Student: What chemical problem does this site on the gammaproteobacterial nucleoid-associated protein RVIR1_04930 pose? Here are the sequences.

Target: MKVDLNNLLKQAQDMQSKMQSAQEELAKIVVTGETGGGLVKIDMDGRHTAKSMWLDPSLLKAILDPILLEETKKIIEELTIGAFNNALQKIEKASRQKLTDLTAQIQTKFTDSAIES

Starting minibinder: SPPSIPVRVWRRFVEKLKEATEEFKAKIAAGGLSEEEQEELIRRFKEQVGRLFEETKAGFAEEAAAES

Modelled complex:
Amino acid sequence: MKVDLNNLLKQAQDMQSKMQSAQEELAKIVVTGETGGGLVKIDMDGRHTAKSMWLDPSLLKAILDPILLEETKKIIEELTIGAFNNALQKIEKASRQKLTDLTAQIQTKFTDSAIES
Amino acid sequence: SPPSIPVRVWRRFVEKLKEATEEFKAKIAAGGLSEEEQEELIRRFKEQVGRLFEETKAGFAEEAAAES
Repeated sequence: MKVDLNNLLKQAQDMQSKMQSAQEELAKIVVTGETGGGLVKIDMDGRHTAKSMWLDPSLLKAILDPILLEETKKIIEELTIGAFNNALQKIEKASRQKLTDLTAQIQTKFTDSAIES
Repeated sequence: SPPSIPVRVWRRFVEKLKEATEEFKAKIAAGGLSEEEQEELIRRFKEQVGRLFEETKAGFAEEAAAES
């Protein structure tokens, strides 16, 4: 039995193509970051582009009260930062899980082909 | 700047695999390999790629533990 060197090279090149395609798929992941039990939500994609934001209208009730205005502003700012950070964490976890699964999948296919030679 | 993501581990894997594959390709193109030399080239390439897989899996595991 003899391993075809050019066939093994082709398998390695196919693996590289699949790995490059995975990069493109990661960029398309969309998550929703949340804070305050859903009071602020931010949709973000894998390129870290914020696509939309939602504020619960209850956060705005005190904005017309001059006594509560500064506290209300601070709460909204803190919740917005939290939603952004939560979205970034979700993207990182989703990306790691996808790449971990793909690595195992590609390794299995490559190892099985290479061993059978 | 964006936060750290597992893409860094993945990019290093892609780069190292590309380097290993180009070296392998160059040895094939040079030609003149005996049957024993071909078998050794294949063995070394499989071992090199196997190491890359293990390093990459370890990198993801370390990253996940740091986030826990």

Tutor: The target's helices mix oily leucines and methionines with glutamines and charged groups. The binder's two helices must cover the nonpolar surface without depriving polar groups of partners. All structures and outcomes here are computed, not measured.

Student: What does L41I+F53Y do? Binder L41 grazes target L5, while F53, also on helix 2, rests against target M15, T103, I106 and Q107.

Tutor: The modelled interface deteriorates sharply, with no reliable placement of the binder. Burying tyrosine's hydroxyl may be costly, but either change could be responsible.

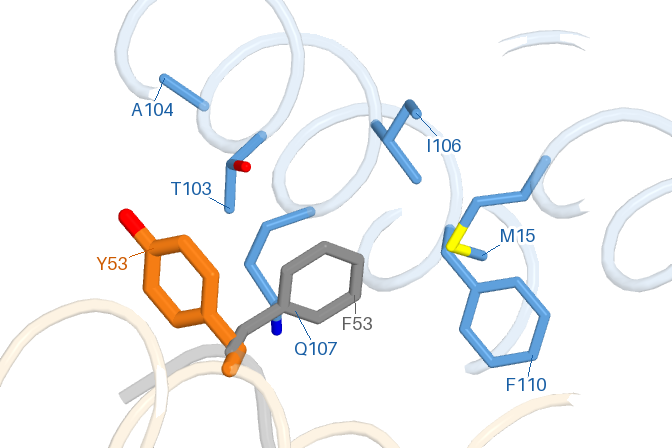
F53Y near target M15, T103, I106 and Q107, with the old side chain gray, the new one orange and target residues blue. Throughout, dashed lines are the polar contacts of just the one model drawn; only those that persist from model to model count as bonds in the text.

Student: And F53M alone, at that same patch?

Tutor: The modelled interface deteriorates, leaving the new contacts uncertain. Methionine is nonpolar, but its flexible chain probably cannot replace a broad, rigid ring.

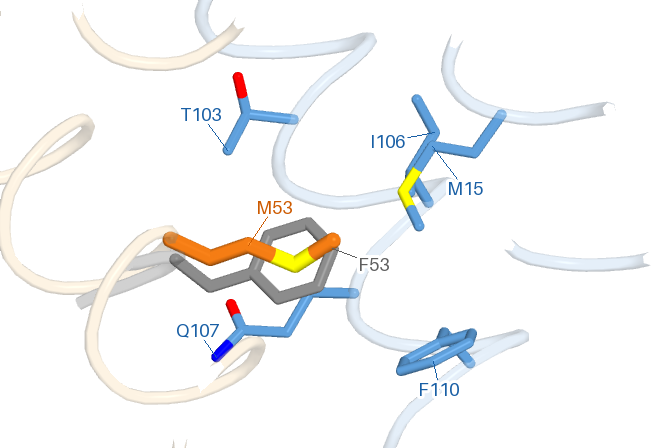
F53M beside target M15, T103, I106, Q107 and F110.

Student: What about W10I+E54Y? On helix 1, W10 hydrogen-bonds to the target's M19 backbone and touches its M19, Q23, L99, L102 and T103. On helix 2, E54 hydrogen-bonds to target Q107.

Tutor: With this pair the modelled interface deteriorates, and no dependable arrangement emerges. Isoleucine lacks tryptophan's wide face and ring NH, which may matter, though E54Y could contribute too.

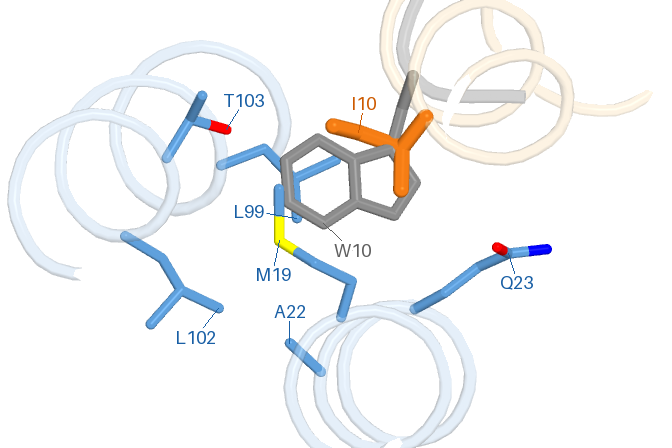
W10I among target M19, Q23, L99, L102 and T103.

Student: Binder K57, on helix 2, also hydrogen-bonds to target Q107. How does K57T fare?

Tutor: The modelled interface stays about level, so the start remains the running best. T57 only brushes target T103, and binder E54 also loses its bond to Q107, while the binder's P2 backbone gains one to target H48. The Q107 bonds seem dispensable, or their loss is offset.

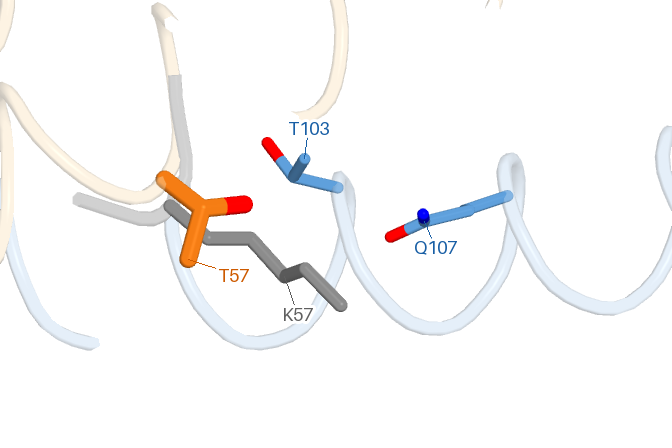
K57T near target T103 and Q107.

Student: Suppose the ring lying against target M15, T103, I106 and Q107 becomes leucine, in F53L?

Tutor: The modelled interface deteriorates, without a trustworthy pose. Together with F53M, this suggests that the patch needs phenylalanine's size and flatness as well as its oiliness.

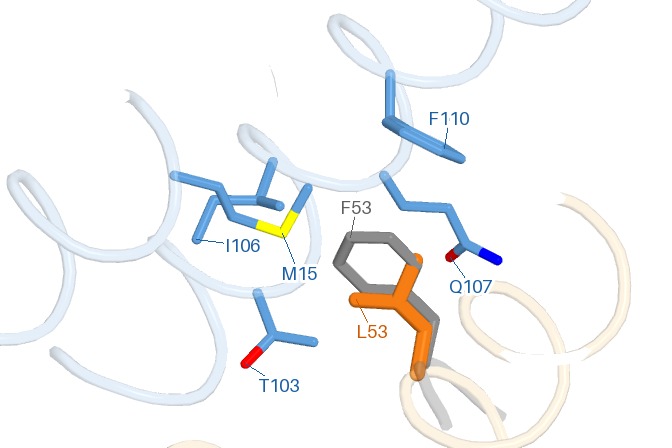
F53L beside target M15, T103, I106, Q107 and F110.

Student: How about Q38Y+K46E, on helix 2? Q38 touches target L5, and K46 contacts target A114 and hydrogen-bonds to its backbone.

Tutor: Here the modelled interface deteriorates greatly, and the binder's position is unresolved. Glutamate reverses the charge and cannot donate a hydrogen bond to a backbone carbonyl. That is a plausible cause, but so is the bulkier tyrosine.

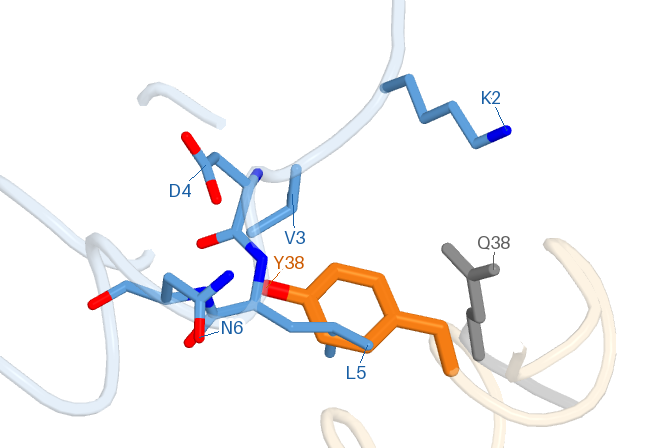
Q38Y, laid onto the earlier design's pose, near target V3, D4 and L5.

Student: And S4I+F53N? The binder's loop residue S4 skims target E92, and F53 covers the patch around target M15 and I106.

Tutor: The modelled interface deteriorates severely, with no credible contacts to inspect. Small, polar asparagine probably suits that patch poorly, although S4I is not examined separately.

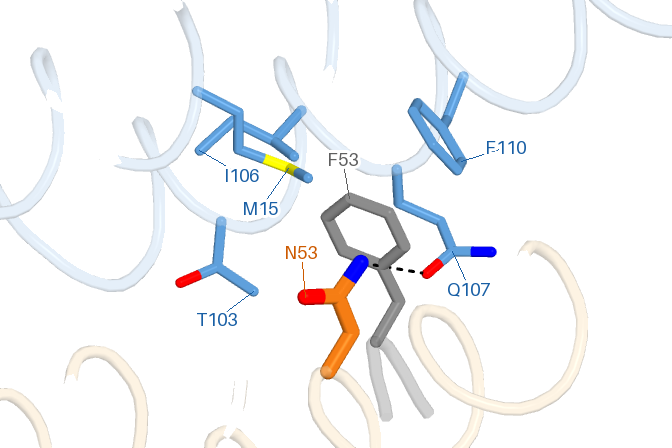
F53N beside target M15, T103, I106, Q107 and F110.

Student: F24, on helix 1, nestles against target L5, L8 and L9. What happens with F24W?

Tutor: The modelled interface deteriorates by a wide margin, and the binder finds no clear seat. Tryptophan is presumably too large for the space among those leucines.

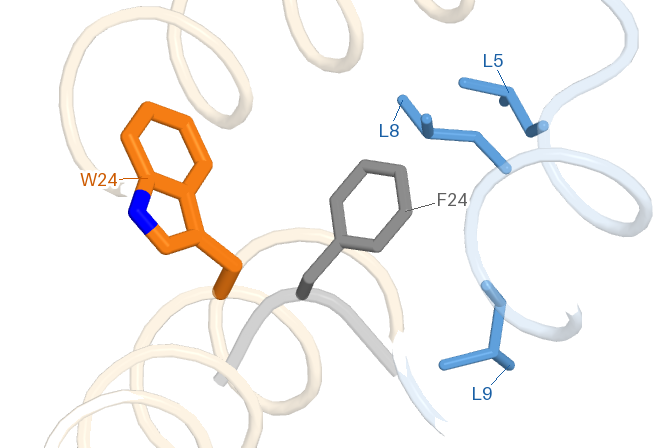
F24W, superimposed on the earlier design's pose, with target L5, L8 and L9.

Student: I42, on helix 2, presses against target V3, L5 and L8. What happens with I42A?

Tutor: The modelled interface improves greatly, and this candidate becomes the running best. A42 scarcely reaches those three residues. However, binder E39 now packs against target V3, W10 against target A22 and T21 against target Q16, while binder P6 leaves target S95. Removing bulk may let the helices settle more comfortably, so a residue that makes contacts can still be in the way.

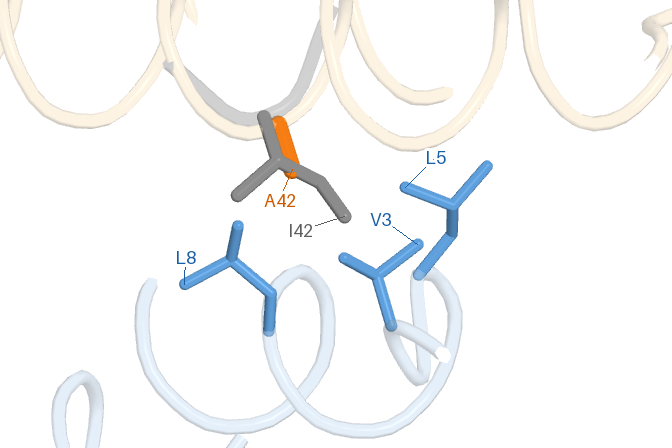
I42A facing target V3, L5 and L8.

Student: From there, what does A42L do to that light touch on target V3, L5 and L8?

Tutor: The modelled interface deteriorates steeply, and the pose becomes unreliable. Both leucine and isoleucine fare far worse than alanine, which points to limited room here.

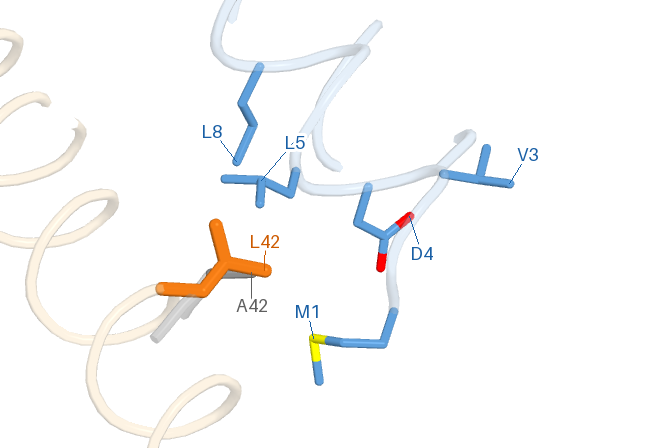
A42L near target M1, V3, D4, L5 and L8.

Student: Keeping A42, what about T21K+L41K? T21, on helix 1, lies against target Q16, and L41 hardly meets target L5.

Tutor: Under these changes the modelled interface deteriorates heavily. K21 contacts target L9 and A12 and hydrogen-bonds to Q16, but K41 has no lasting partner. Binder W10 loses target A22, I28 loses target L9, and K46 loses its bond to target A114. Charges near the target's leucines may be unfavorable, though neither lysine can be singled out.

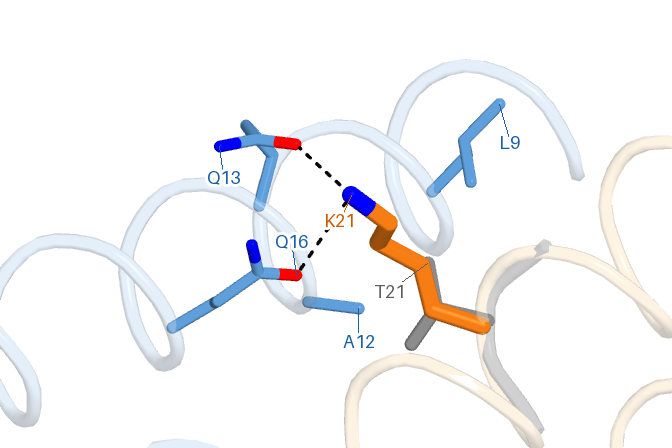
T21K alongside target L9, A12, Q13 and Q16.

Student: And W10E+Q38V? W10 now touches target M19, A22, L99, L102 and T103 and keeps its backbone bond, while Q38 meets target L5.

Tutor: The modelled interface deteriorates. V38 still touches target L5. E10 contacts target M19, Q23 and L99, hydrogen-bonding to Q23 instead of the M19 backbone. Binder L17, T21 and I28 lose some packing, though P6 regains target S95. Both candidates lacking W10 suggest that its large ring matters, but each carries a second change.

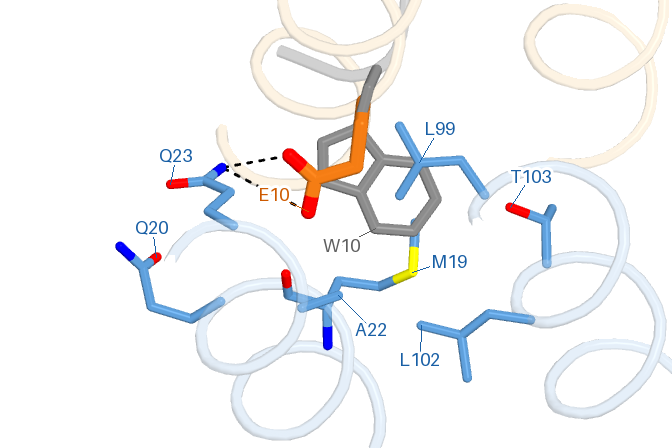
W10E among target M19, A22, Q23, L99 and T103.

Student: What of I5E+L17V, on helix 1? I5 grazes target E92, and L17 lies against target M15, Q16 and M19.

Tutor: The modelled interface improves, so both changes join I42A in the running best. E5 still only grazes target E92, and V17 keeps just M19. Binder V49 gains packing with target M15, and F60 with target R96, while W10 loses target L102. The smaller valine may ease the fit, but the credit belongs to the pair.

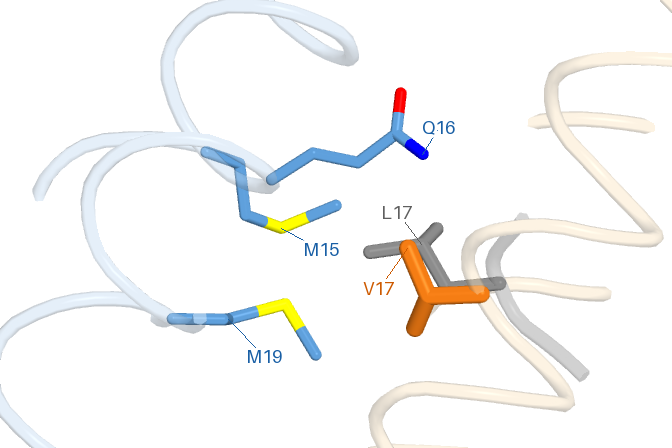
L17V facing target M15, Q16 and M19.

Student: Does E5N matter, given that glancing contact with target E92?

Tutor: The modelled interface is essentially unchanged, and E5 stays. N5 remains just as peripheral, and binder W10 recovers target L102. Negative charge at binder position 5 appears unimportant.

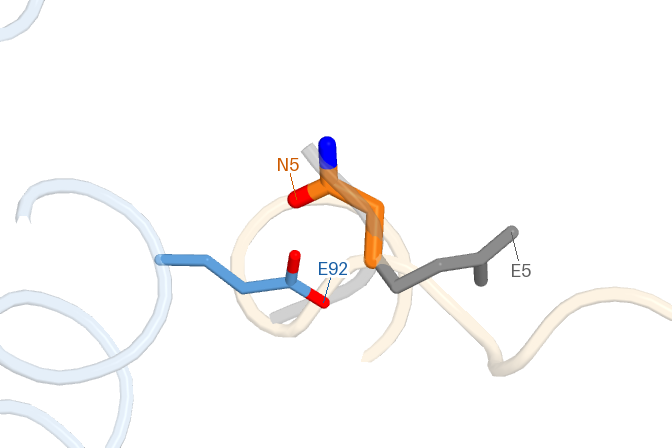
E5N next to target E92.

Student: How does S4R+F60W compare? S4 skims target H48 and E92, and F60, on helix 2, covers target R96, L99 and T100.

Tutor: The modelled interface holds about steady, so neither change is kept. R4 brushes target E92 and R96, and W60 retains the old ring's partners while adding a hydrogen bond to target T103. Binder W10 and K57 gain packing, but A64 loses target R96. Position 60 seems to have room for a larger ring, without evident benefit.

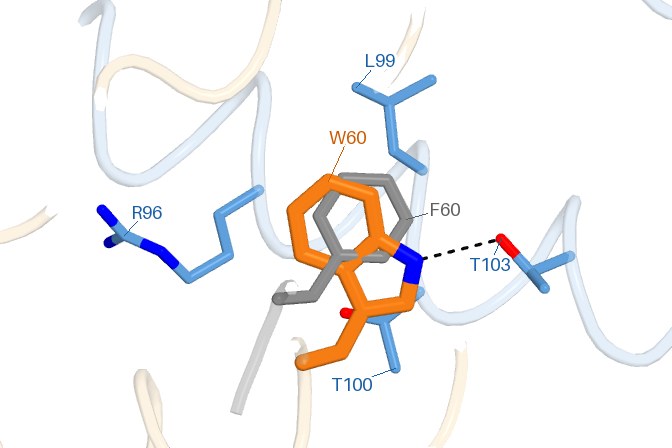
F60W beside target R96, L99, T100 and T103.

Student: And R11L+F24Y, on helix 1? R11 just reaches target Q23, and F24 sits among target L5, L8 and L9.

Tutor: In this candidate the modelled interface deteriorates. L11 stays marginal, while Y24 keeps the leucine contacts and adds a hydrogen bond to the target's L5 backbone. The contacts do not explain the decline. Stripping water from the hydroxyl may cost more than the bond repays, or R11L may be responsible.

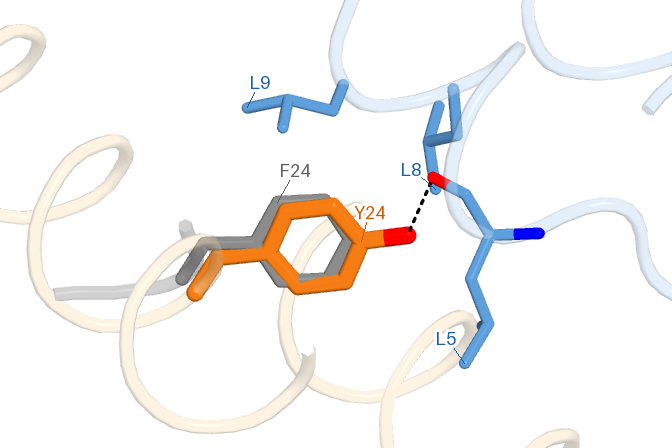
F24Y among target L5, L8 and L9.

Student: K46 now lies against target L8 and A114, still bonded to the A114 backbone. What does K46N do?

Tutor: The modelled interface deteriorates drastically, with no convincing placement. Asparagine can donate hydrogen bonds but is probably too short here. Like the earlier glutamate, it lacks lysine's reach and positive charge.

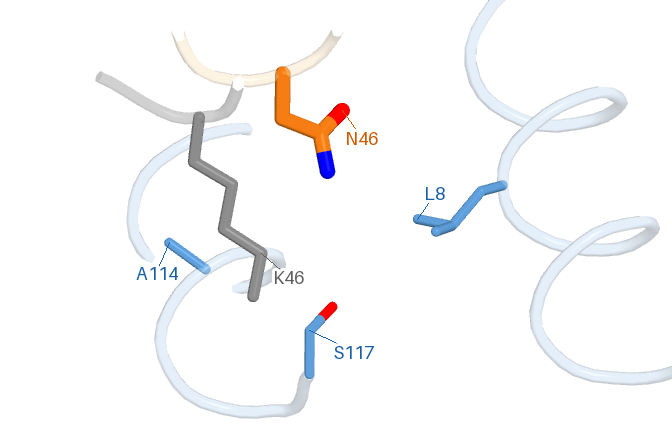
K46N near target L8, A114 and S117.

Student: Which design comes out best overall?

Tutor: The one carrying I5E+L17V+I42A, whose modelled interface improves greatly over the start and is predicted with confidence.

Its sequence: SPPSEPVRVWRRFVEKVKEATEEFKAKIAAGGLSEEEQEELARRFKEQVGRLFEETKAGFAEEAAAES

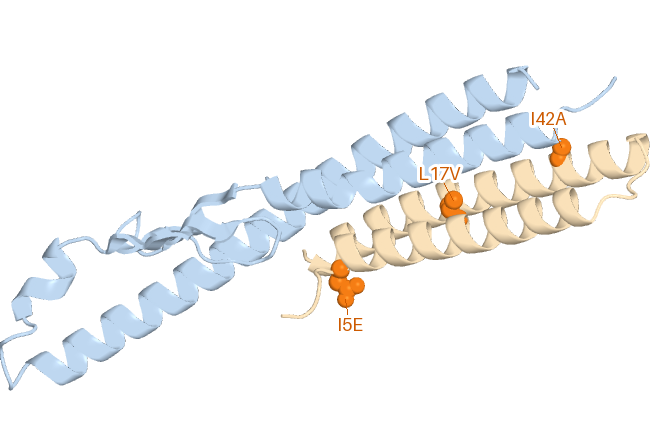
The whole final complex, with the target pale blue, the binder pale orange and the side chains of I5E+L17V+I42A as orange spheres.

Student: So what does this target want from a binder?

Tutor: The predictions favor an interface carried by well-fitted aromatic rings: binder F53 against target M15 and I106, F24 among target L5, L8 and L9, and probably W10 beside target M19. They also favor a long, positive lysine at binder position 46, reaching the target's A114 backbone.

Around those anchors, smaller side chains can help, clearly alanine at 42 and possibly valine at 17. Binder positions 4, 5, 57 and 60 look tolerant of some variation. The predictions argue against bulk at 42, a larger ring at 24, and replacing F53 or K46. Less certainly, they discourage a hydroxyl at 24 and lysines at 21 and 41. Overall, they favor a comfortable fit over extra contacts or hydrogen bonds.